# Tuning a minibinder against a SnoaL-like protein

Target, a SnoaL-like domain-containing protein from Ktedonobacterales (possibly one domain of it): MVSQKVIRAAIEAYFSANNALDVEGFVNAFAPDASMYNVAEISPITGHEAIRQVARQMLLPCEETAVTMDKIFITGNGAAIFYSGHLTAKNGRTAQVEGIDVFEVNDEGKIQSIRLYFGPNPAVAALYEEAAK

Starting minibinder, 90 residues: SDFDVDLDFDTDDETVKSFLRLLRRALRAVLEDPSPSNFFFLSFIFQHLRQYVDSLEENNEGLDPEEFERFEEFFEEFEEELKEYRRENS

Structure prediction before any mutation:
């Protein structure tokens, strides 16, 4: 079991890379064989290359990401984080965002898994739309 | 293609229209390249659309019961087809 300080540092690295729009920093927060989940039975992806492609799809359209960890609950090697903030896309659209990320951190201080729980957000569609012709 | 779900919904809700446009684009990406990241993004958009429609019903905001029932049938069918398609192309 790793310390709470190590678990917190791993999760902080994830959010810091996200807020810096740093694709490789995002990938490096994960274990080489880590998994990401957003829709349980149909969506887990595994490994740095798949995680890199997700990060590129999600972060490269953004001009600014400003997300804060509002609440952090750590138990064992896992943690649940309530986050909130805003995103600004390169297309000029913005969204207020919030959700819960549930992490498992391995003995090397890397994210072994993340499960994404996000609420209804009508503004998200606009972030990923192409600019008007 | 085995992924045969009708995405032509008649709706007045601009947010639903926006999510449907993204869903069609994301589905096309999966059909052309069934990579893990394309499935992840498709699932992300699908979940957002589902949650938004559920919130409209929950808050009694602009969906009648028949319209909501059509969306629920669509969501169940889409999820089932997506799981099957991923299994066949993983």
């Amino acid at each position: 079991m790793v310390s709470q300080k190590v678990i917190r540092a791993a999760i902080e690295a994830y959010f810091s890379a996200n807020n810096a729009l740093d694709v490789e920093g995002f990938v490096n927060a994960f274990a080489p064989d880590a998994s990401m989940y957003n829709v349980a039975e149909i969506s887990p992806i595994t490994g740095h290359e798949a995680i890199r492609q997700v990060a590129r799809q999600m972060l490269l359209p953004c001009e600014e990401t400003a997300v804060t960890m509002d609440k952090i609950f750590i138990t064992g090697n896992g943690a649940a984080i309530f986050y909130s903030g805003h995103l600004t896309a390169k297309n000029g659209r913005t969204a207020q965002v919030e959700g819960i990320d549930v992490f498992e951190v391995n003995d090397e201080g890397k994210i072994q898994s993340i499960r994404l729980y996000f609420g209804p957000n009508p503004a998200v569609a606009a972030l990923y739309e192409e600019a008007a012709k | 293609s085995d992924f045969d779900v009708d995405l032509d919904f008649d709706t007045d809700d601009e947010t639903v229209k926006s999510f449907l446009r993204l869903l069609r684009r994301a589905l096309r990406a999966v059909l052309e390249d069934p990579s893990p990241s394309n499935f992840f993004f498709l699932s992300f958009i699908f979940q957002h659309l589902r949650q938004y429609v559920d919130s409209l019903e929950e808050n009694n905001e602009g969906l009648d019961p028949e319209e909501f029932e059509r969306f629920e049938e669509f969501f169940e069918e889409f999820e089932e087809e997506l799981k099957e398609y991923r299994r066949e192309n993983s």

The site on the target centres on a nonpolar patch that includes Met36, Ile45, Val54, Met58, Leu116, Phe118 and Val124. The binder's second helix covers it with Phe40, Phe41 and Phe44. Its first helix lies along the target's stretch from Pro122 to Glu129, and its third reaches the target loop around Ile42.

All structures and binding changes here are computed, not measured. Each round makes swaps in the working design, the best binder so far.

## Round 1

Leucine 22 goes to phenylalanine and phenylalanine 44 to tyrosine. The leucine rests on target Ala125 and Tyr128, the phenylalanine on target Met58, Phe118 and Val124. Where these swaps are made, predicted affinity slips, and they are dropped.

Both new residues keep the same partners, so the contacts do not explain the loss. Extra bulk at 22 or a hydroxyl in nonpolar surroundings at 44 could be responsible.

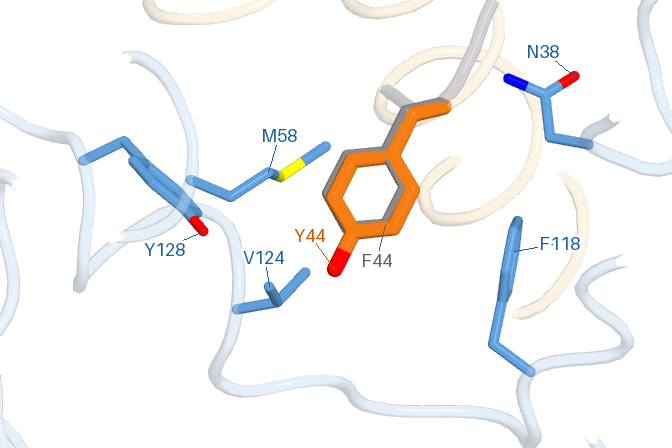
Phenylalanine 44 (gray) to tyrosine (orange), with target residues in blue, including Met58, Phe118 and Val124. Here and below, any dashes link polar atoms that lie close in one sampled model; the text follows the consensus of the predictions, so the two can differ.

## Round 2

Phenylalanine 19, which touches target Pro122, Val124 and Ala125, goes to glutamine. Glutamine 51, which lies against target Phe118 and Pro120 and hydrogen-bonds to the Phe118 backbone, goes to arginine. With both swaps, the modelled complex seems more loosely bound, and neither is kept.

Gln19 only grazes the target, while Arg51 retains just Pro120. The salt bridge from binder Arg21 to target Glu129 also disappears. Fresh packing along the second helix apparently cannot compensate.

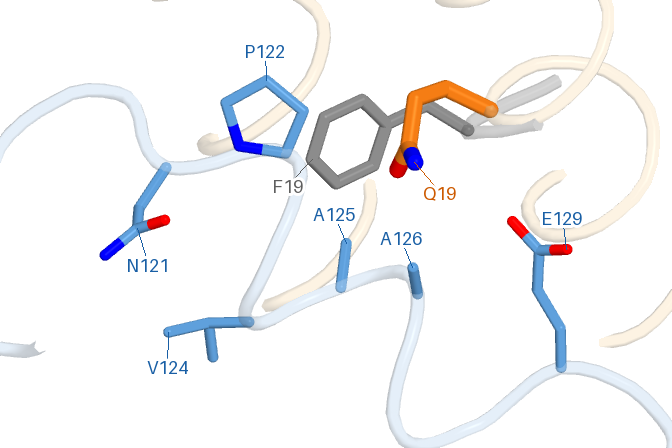
Phenylalanine 19 to glutamine, near target Pro122, Val124, Ala125 and Ala126.

## Round 3

Proline 36, early in the second helix and touching target Ile45, goes to alanine. Given this swap, the binder is expected to bind no differently, so the working design keeps proline.

Alanine still reaches Ile45, which suggests that a small nonpolar side chain is enough here.

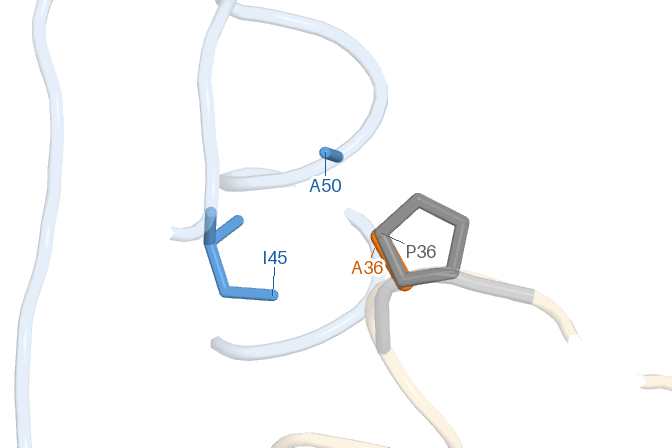
Proline 36 to alanine, beside target Ile45 and Ala50.

## Round 4

Phenylalanines 40 and 41 both go to tyrosine. The first sits among target Met36, Asn38, Ile45, Val54 and Leu116, and the second meets target Gln57, Met58 and Tyr128. The takeaway for this pair is that predicted binding deteriorates, and it is set aside.

Tyr40 keeps its packing but loses a backbone hydrogen bond to Asn38, and Tyr41 holds only Gln57. Binder Arg25 and Arg86 also lose hydrogen bonds. The largely nonpolar patch may accommodate hydroxyls poorly, though either swap could carry the cost.

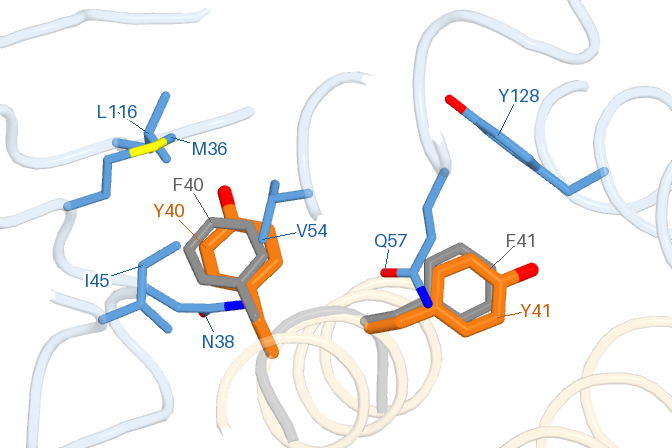
Phenylalanines 40 and 41 to tyrosine, among target Met36, Asn38, Val54, Gln57 and Tyr128.

## Round 5

Phenylalanine 41, against target Gln57, Met58 and Tyr128, goes to tryptophan. Glutamate 79, in the third helix with no lasting target contact, goes to serine. Modelled in complex, this variant is seemingly no different as a binder and is not adopted.

Trp41 keeps the same partners, although binder Arg25 loses its hydrogen bond to the Tyr128 backbone. Position 41 appears to have room for a larger aromatic group.

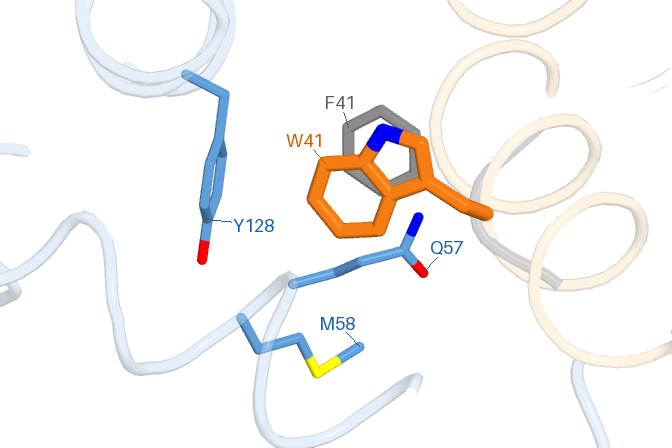
Phenylalanine 41 to tryptophan, with target Gln57, Met58 and Tyr128.

## Round 6

Leucine 82, which leans on target Ile42 from the third helix, goes to alanine. Following this swap, the binder is predicted to bind as strongly as before, and leucine stays.

Alanine still touches Ile42, as binder Ser43 and Glu79 now do. These neighbours may make up for the shorter side chain.

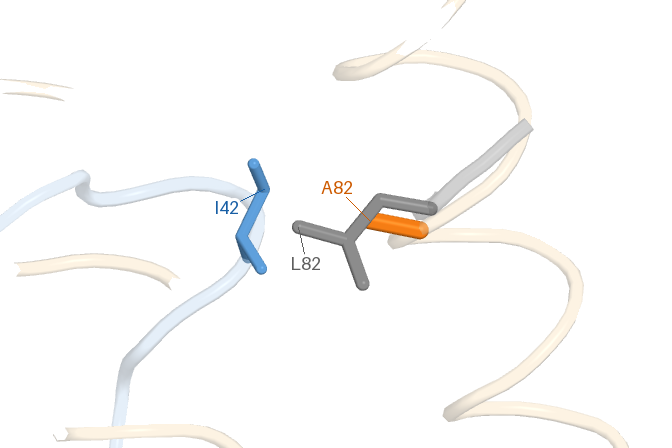
Leucine 82 to alanine, next to target Ile42.

## Round 7

Serine 37, in the second helix against target Gln53 and Val54, goes to alanine. Where this swap is made, computed affinity is preserved, and the working design is unchanged.

Alanine meets the same residues, so the serine hydroxyl probably contributes little.

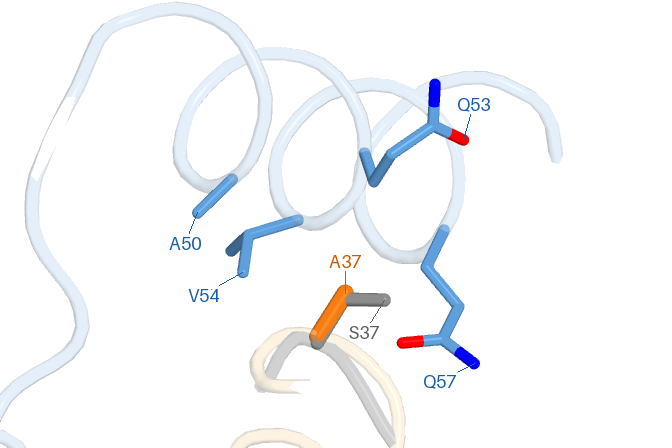
Serine 37 to alanine, facing target Ala50, Gln53, Val54 and Gln57.

## Round 8

Leucine 22, in the first helix against target Ala125 and Tyr128, goes to valine. With this swap, the modelled complex seems more tightly bound, and Val22 enters the working design.

Valine keeps both partners and adds target Glu129, while binder Lys83 and Arg86 give up some contact with the target loop. A compact side chain may let the first helix settle better, which would also fit the loss when phenylalanine is tried here in round 1.

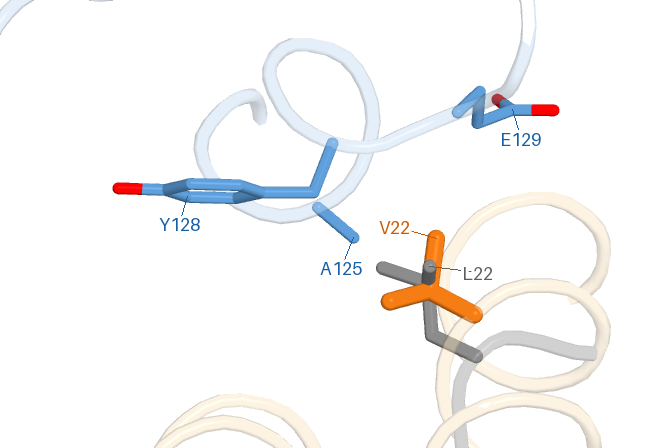
Leucine 22 to valine, alongside target Ala125, Tyr128 and Glu129.

## Round 9

Histidine 48, in the second helix on target Phe118 and Val124, goes to asparagine. Leucine 82, now without a stable target contact, goes to methionine. Given these swaps, the binder is expected to bind no differently, and neither carries forward.

Asn48 keeps the histidine's partners, Met82 reaches target Ile42, and binder Ser43 hydrogen-bonds to target Asn38. A ring at 48 seems dispensable.

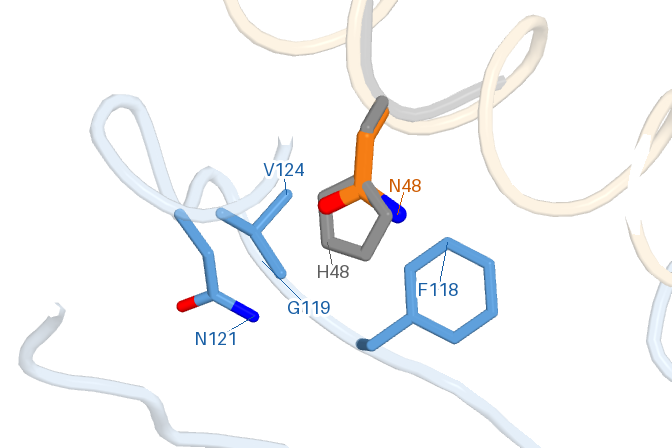
Histidine 48 to asparagine, near target Phe118, Gly119, Asn121 and Val124.

## Round 10

Arginine 21 and phenylalanine 44 both go to histidine. The arginine forms a salt bridge with target Glu129, and the phenylalanine covers target Met58, Phe118 and Val124. The takeaway here is that predicted binding deteriorates sharply, and both are discarded.

The variant cannot be placed reliably on the target, so its contacts are unknown. Removing a charge pair and putting a polar ring on the nonpolar patch are both plausible causes.

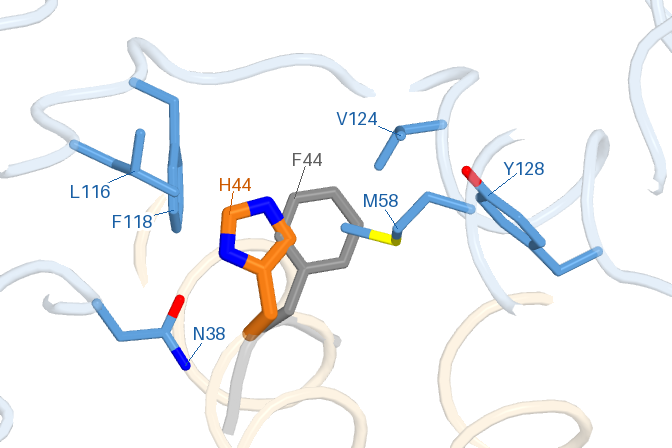
Phenylalanine 44 to histidine, overlaid on the earlier design's pose near target Met58, Phe118 and Val124.

## Round 11

Threonine 15, in the first helix on target Pro122, goes to isoleucine. Phenylalanine 44, on target Met58, Phe118 and Val124, goes to glutamate. Modelled with the target, this variant is seemingly a much weaker binder and is dropped.

No dependable binding arrangement emerges. Burying a carboxylate among nonpolar groups is generally costly, making Glu44 the likelier culprit, though its effect is not isolated.

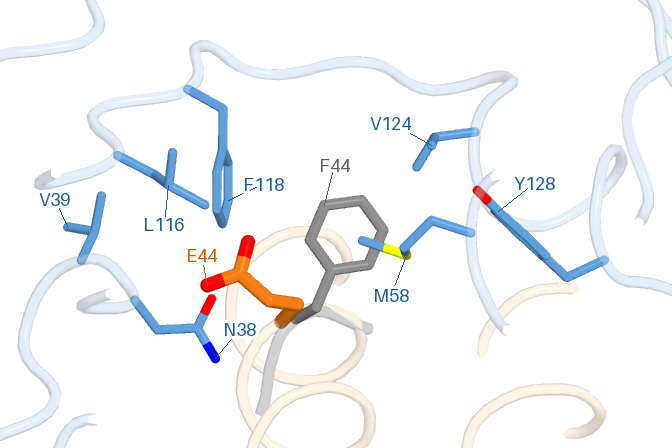
Phenylalanine 44 to glutamate, superimposed on the earlier design's pose beside target Met58, Leu116, Phe118 and Val124.

## Round 12

Arginine 21, paired with target Glu129, goes to tyrosine. Phenylalanine 41, now on target Met58 and Tyr128, goes to glutamine. Following these swaps, the binder is predicted to bind far more weakly, and the working design stands.

Its position on the target is again uncertain. As in round 10, a salt-bridging arginine and a central phenylalanine are replaced together, and either loss could matter.

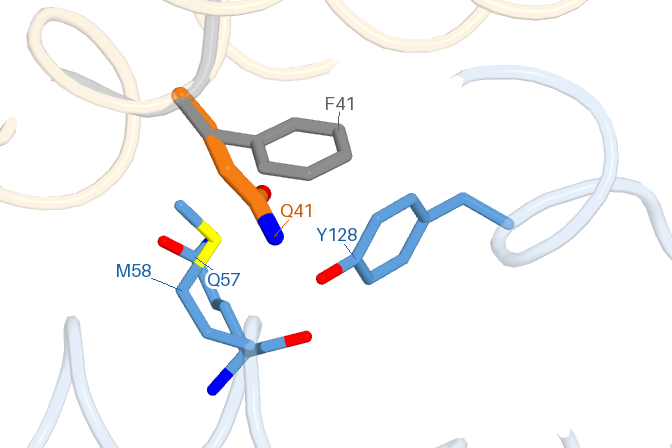
Phenylalanine 41 to glutamine, placed on the earlier design's pose with target Gln57, Met58 and Tyr128.

## Round 13

Phenylalanine 40 goes to alanine and tyrosine 52 to leucine. The former nestles among target Met36, Asn38, Ile45, Val54, Met58 and Leu116, while the latter, further along the second helix, touches target Pro122. Where these swaps are made, predicted affinity falls, and neither is retained.

Ala40 keeps the backbone hydrogen bond to Asn38 but packs only against Ile45, and Leu52 scarcely reaches Pro122. Lost nonpolar contact probably explains the decline.

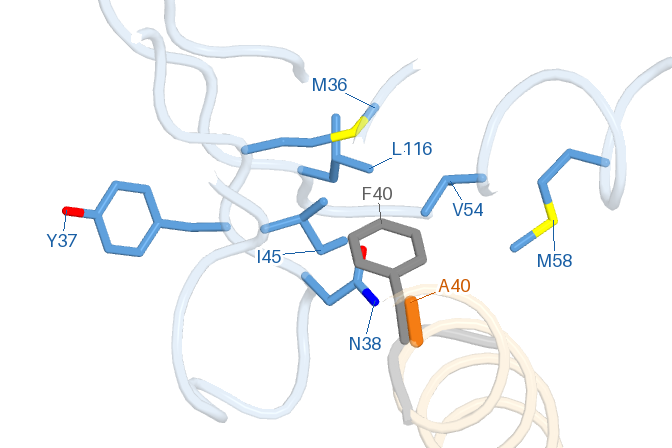
Phenylalanine 40 to alanine, amid target Met36, Asn38, Ile45, Val54, Met58 and Leu116.

## Round 14

Aspartate 64, a loop residue with no persistent target contact, goes to threonine. Arginine 86, in the third helix, goes to histidine; it currently touches target Ser43 and forms a salt bridge with target Glu41. With these swaps, the modelled complex seems more tightly bound, and both join the working design.

His86 gives up the salt bridge, lies against target Ile42 and Ser43, and hydrogen-bonds to the latter. Binder Gln47 gains a hydrogen bond to the backbone of target Val39, while binder Phe40 loses its bond to target Asn38. A closer fit to this loop may explain the gain, but Thr64 could contribute.

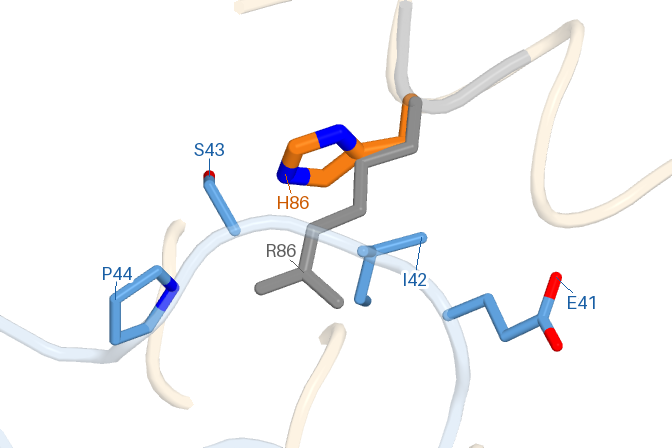
Arginine 86 to histidine, by target Glu41, Ile42, Ser43 and Pro44.

## Round 15

Histidine 48, on target Phe118 and Val124, goes to lysine. Tyrosine 52, on target Pro122, goes to valine. Given these swaps, the binder is expected to bind much worse, so both are rejected.

Their old partners remain, and Lys48 even adds target Asn121 and a hydrogen bond to the Gly119 backbone. Binder Gln47 loses its bond to target Val39, but the contacts hardly explain so large a drop. A partly buried charge at 48 or reduced cover at 52 might.

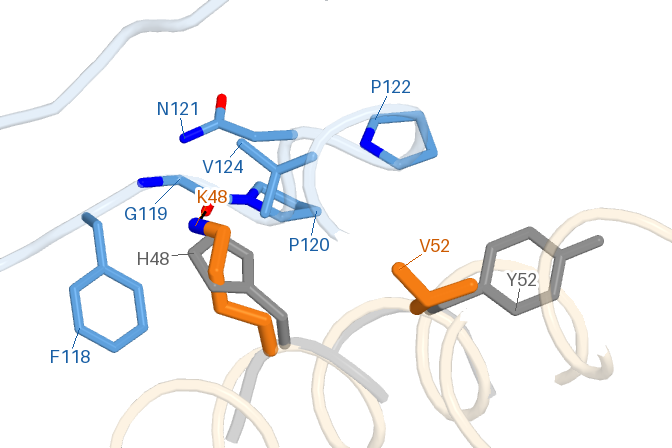
Histidine 48 to lysine and tyrosine 52 to valine, near target Phe118, Gly119, Pro122 and Val124.

## Round 16

Phenylalanine 19, on target Pro122, Val124 and Ala125, goes to histidine. Leucine 31, also in the first helix but with no regular target contact, goes to lysine. Modelled in complex, this variant is seemingly a stronger binder and becomes the working design.

His19 keeps Pro122 and Ala125, and binder Ile45 takes over from Val22 against Ala125. A flat ring may preserve packing that glutamine lacks in round 2. Still, the contacts offer no clear reason for the gain, and neither swap can be credited alone.

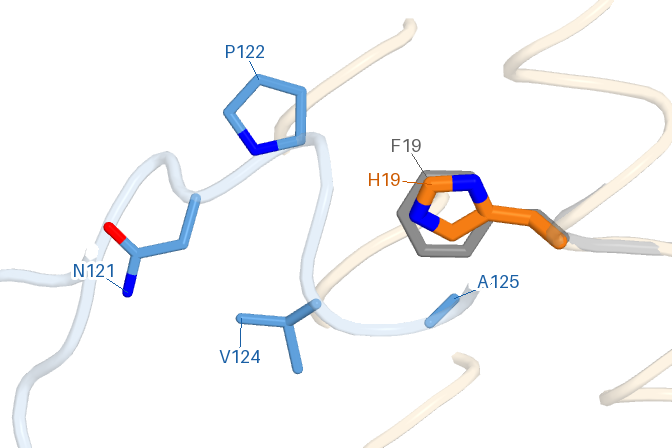
Phenylalanine 19 to histidine, with target Asn121, Pro122, Val124 and Ala125.

## Round 17

Phenylalanine 39, in the second helix and now touching target Ile42, goes to methionine. Lysine 83, in the third helix and now salt-bridged to target Glu41, goes to glutamine. Following these swaps, the binder is predicted to bind more weakly, and they are left out.

Met39 has no lasting target contact, Gln83 trades the salt bridge for contact with Ile42, and binder Gln47 loses its hydrogen bond to target Val39. Together these changes suggest a looser hold on the loop.

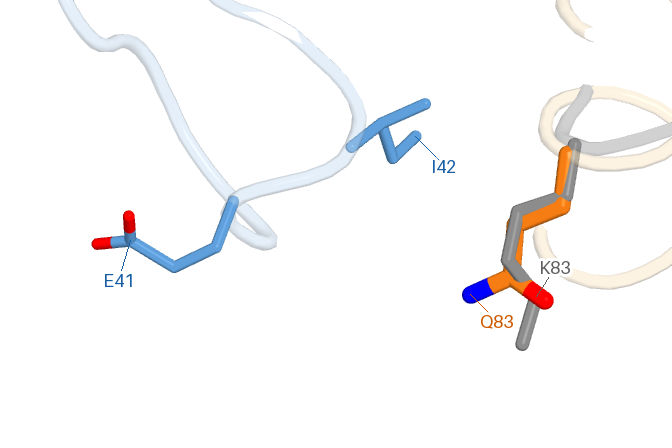
Lysine 83 to glutamine, beside target Glu41 and Ile42.

## The resulting design

The best design comes from round 16 and is predicted to bind far better than the start, with a confidently modelled interface. It carries phenylalanine 19 to histidine, leucine 22 to valine, leucine 31 to lysine, aspartate 64 to threonine and arginine 86 to histidine.

Final sequence: SDFDVDLDFDTDDETVKSHLRVLRRALRAVKEDPSPSNFFFLSFIFQHLRQYVDSLEENNEGLTPEEFERFEEFFEEFEEELKEYHRENS

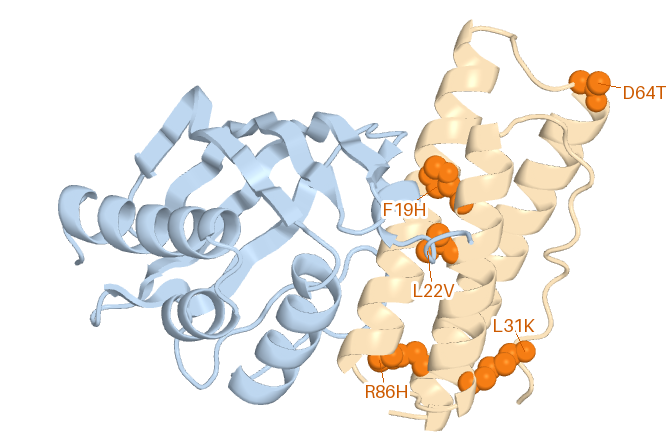
The whole final complex, with the target pale blue, the binder pale orange and side chains that differ from the start as orange spheres.

## What this target wants

The predictions favor large nonpolar rings at binder positions 40, 41 and 44, covering the target patch around Val54, Met58, Leu116 and Phe118. Phenylalanine suits all three, and tryptophan appears tolerated at 41. Every variant that puts tyrosine, a more polar residue or alanine in this core fares worse, although each carries two swaps.

Along the first helix, they favor compact valine at 22, the only gain traced to a single swap. A ring at 19, histidine in the best design, and an arginine at 21 facing target Glu129 also seem worth keeping. At the target loop from Val39 to Ser43, the favored design combines packing from binder Phe39, hydrogen bonds from Gln47 and His86, and a salt bridge from Lys83.

Binder positions 36, 37 and 82 each accept alanine, and 48 appears to accept neutral asparagine. On the evidence of paired swaps, the predictions argue against extra bulk at 22, a positive charge at 48 or 51, and a smaller aliphatic residue in place of Tyr52.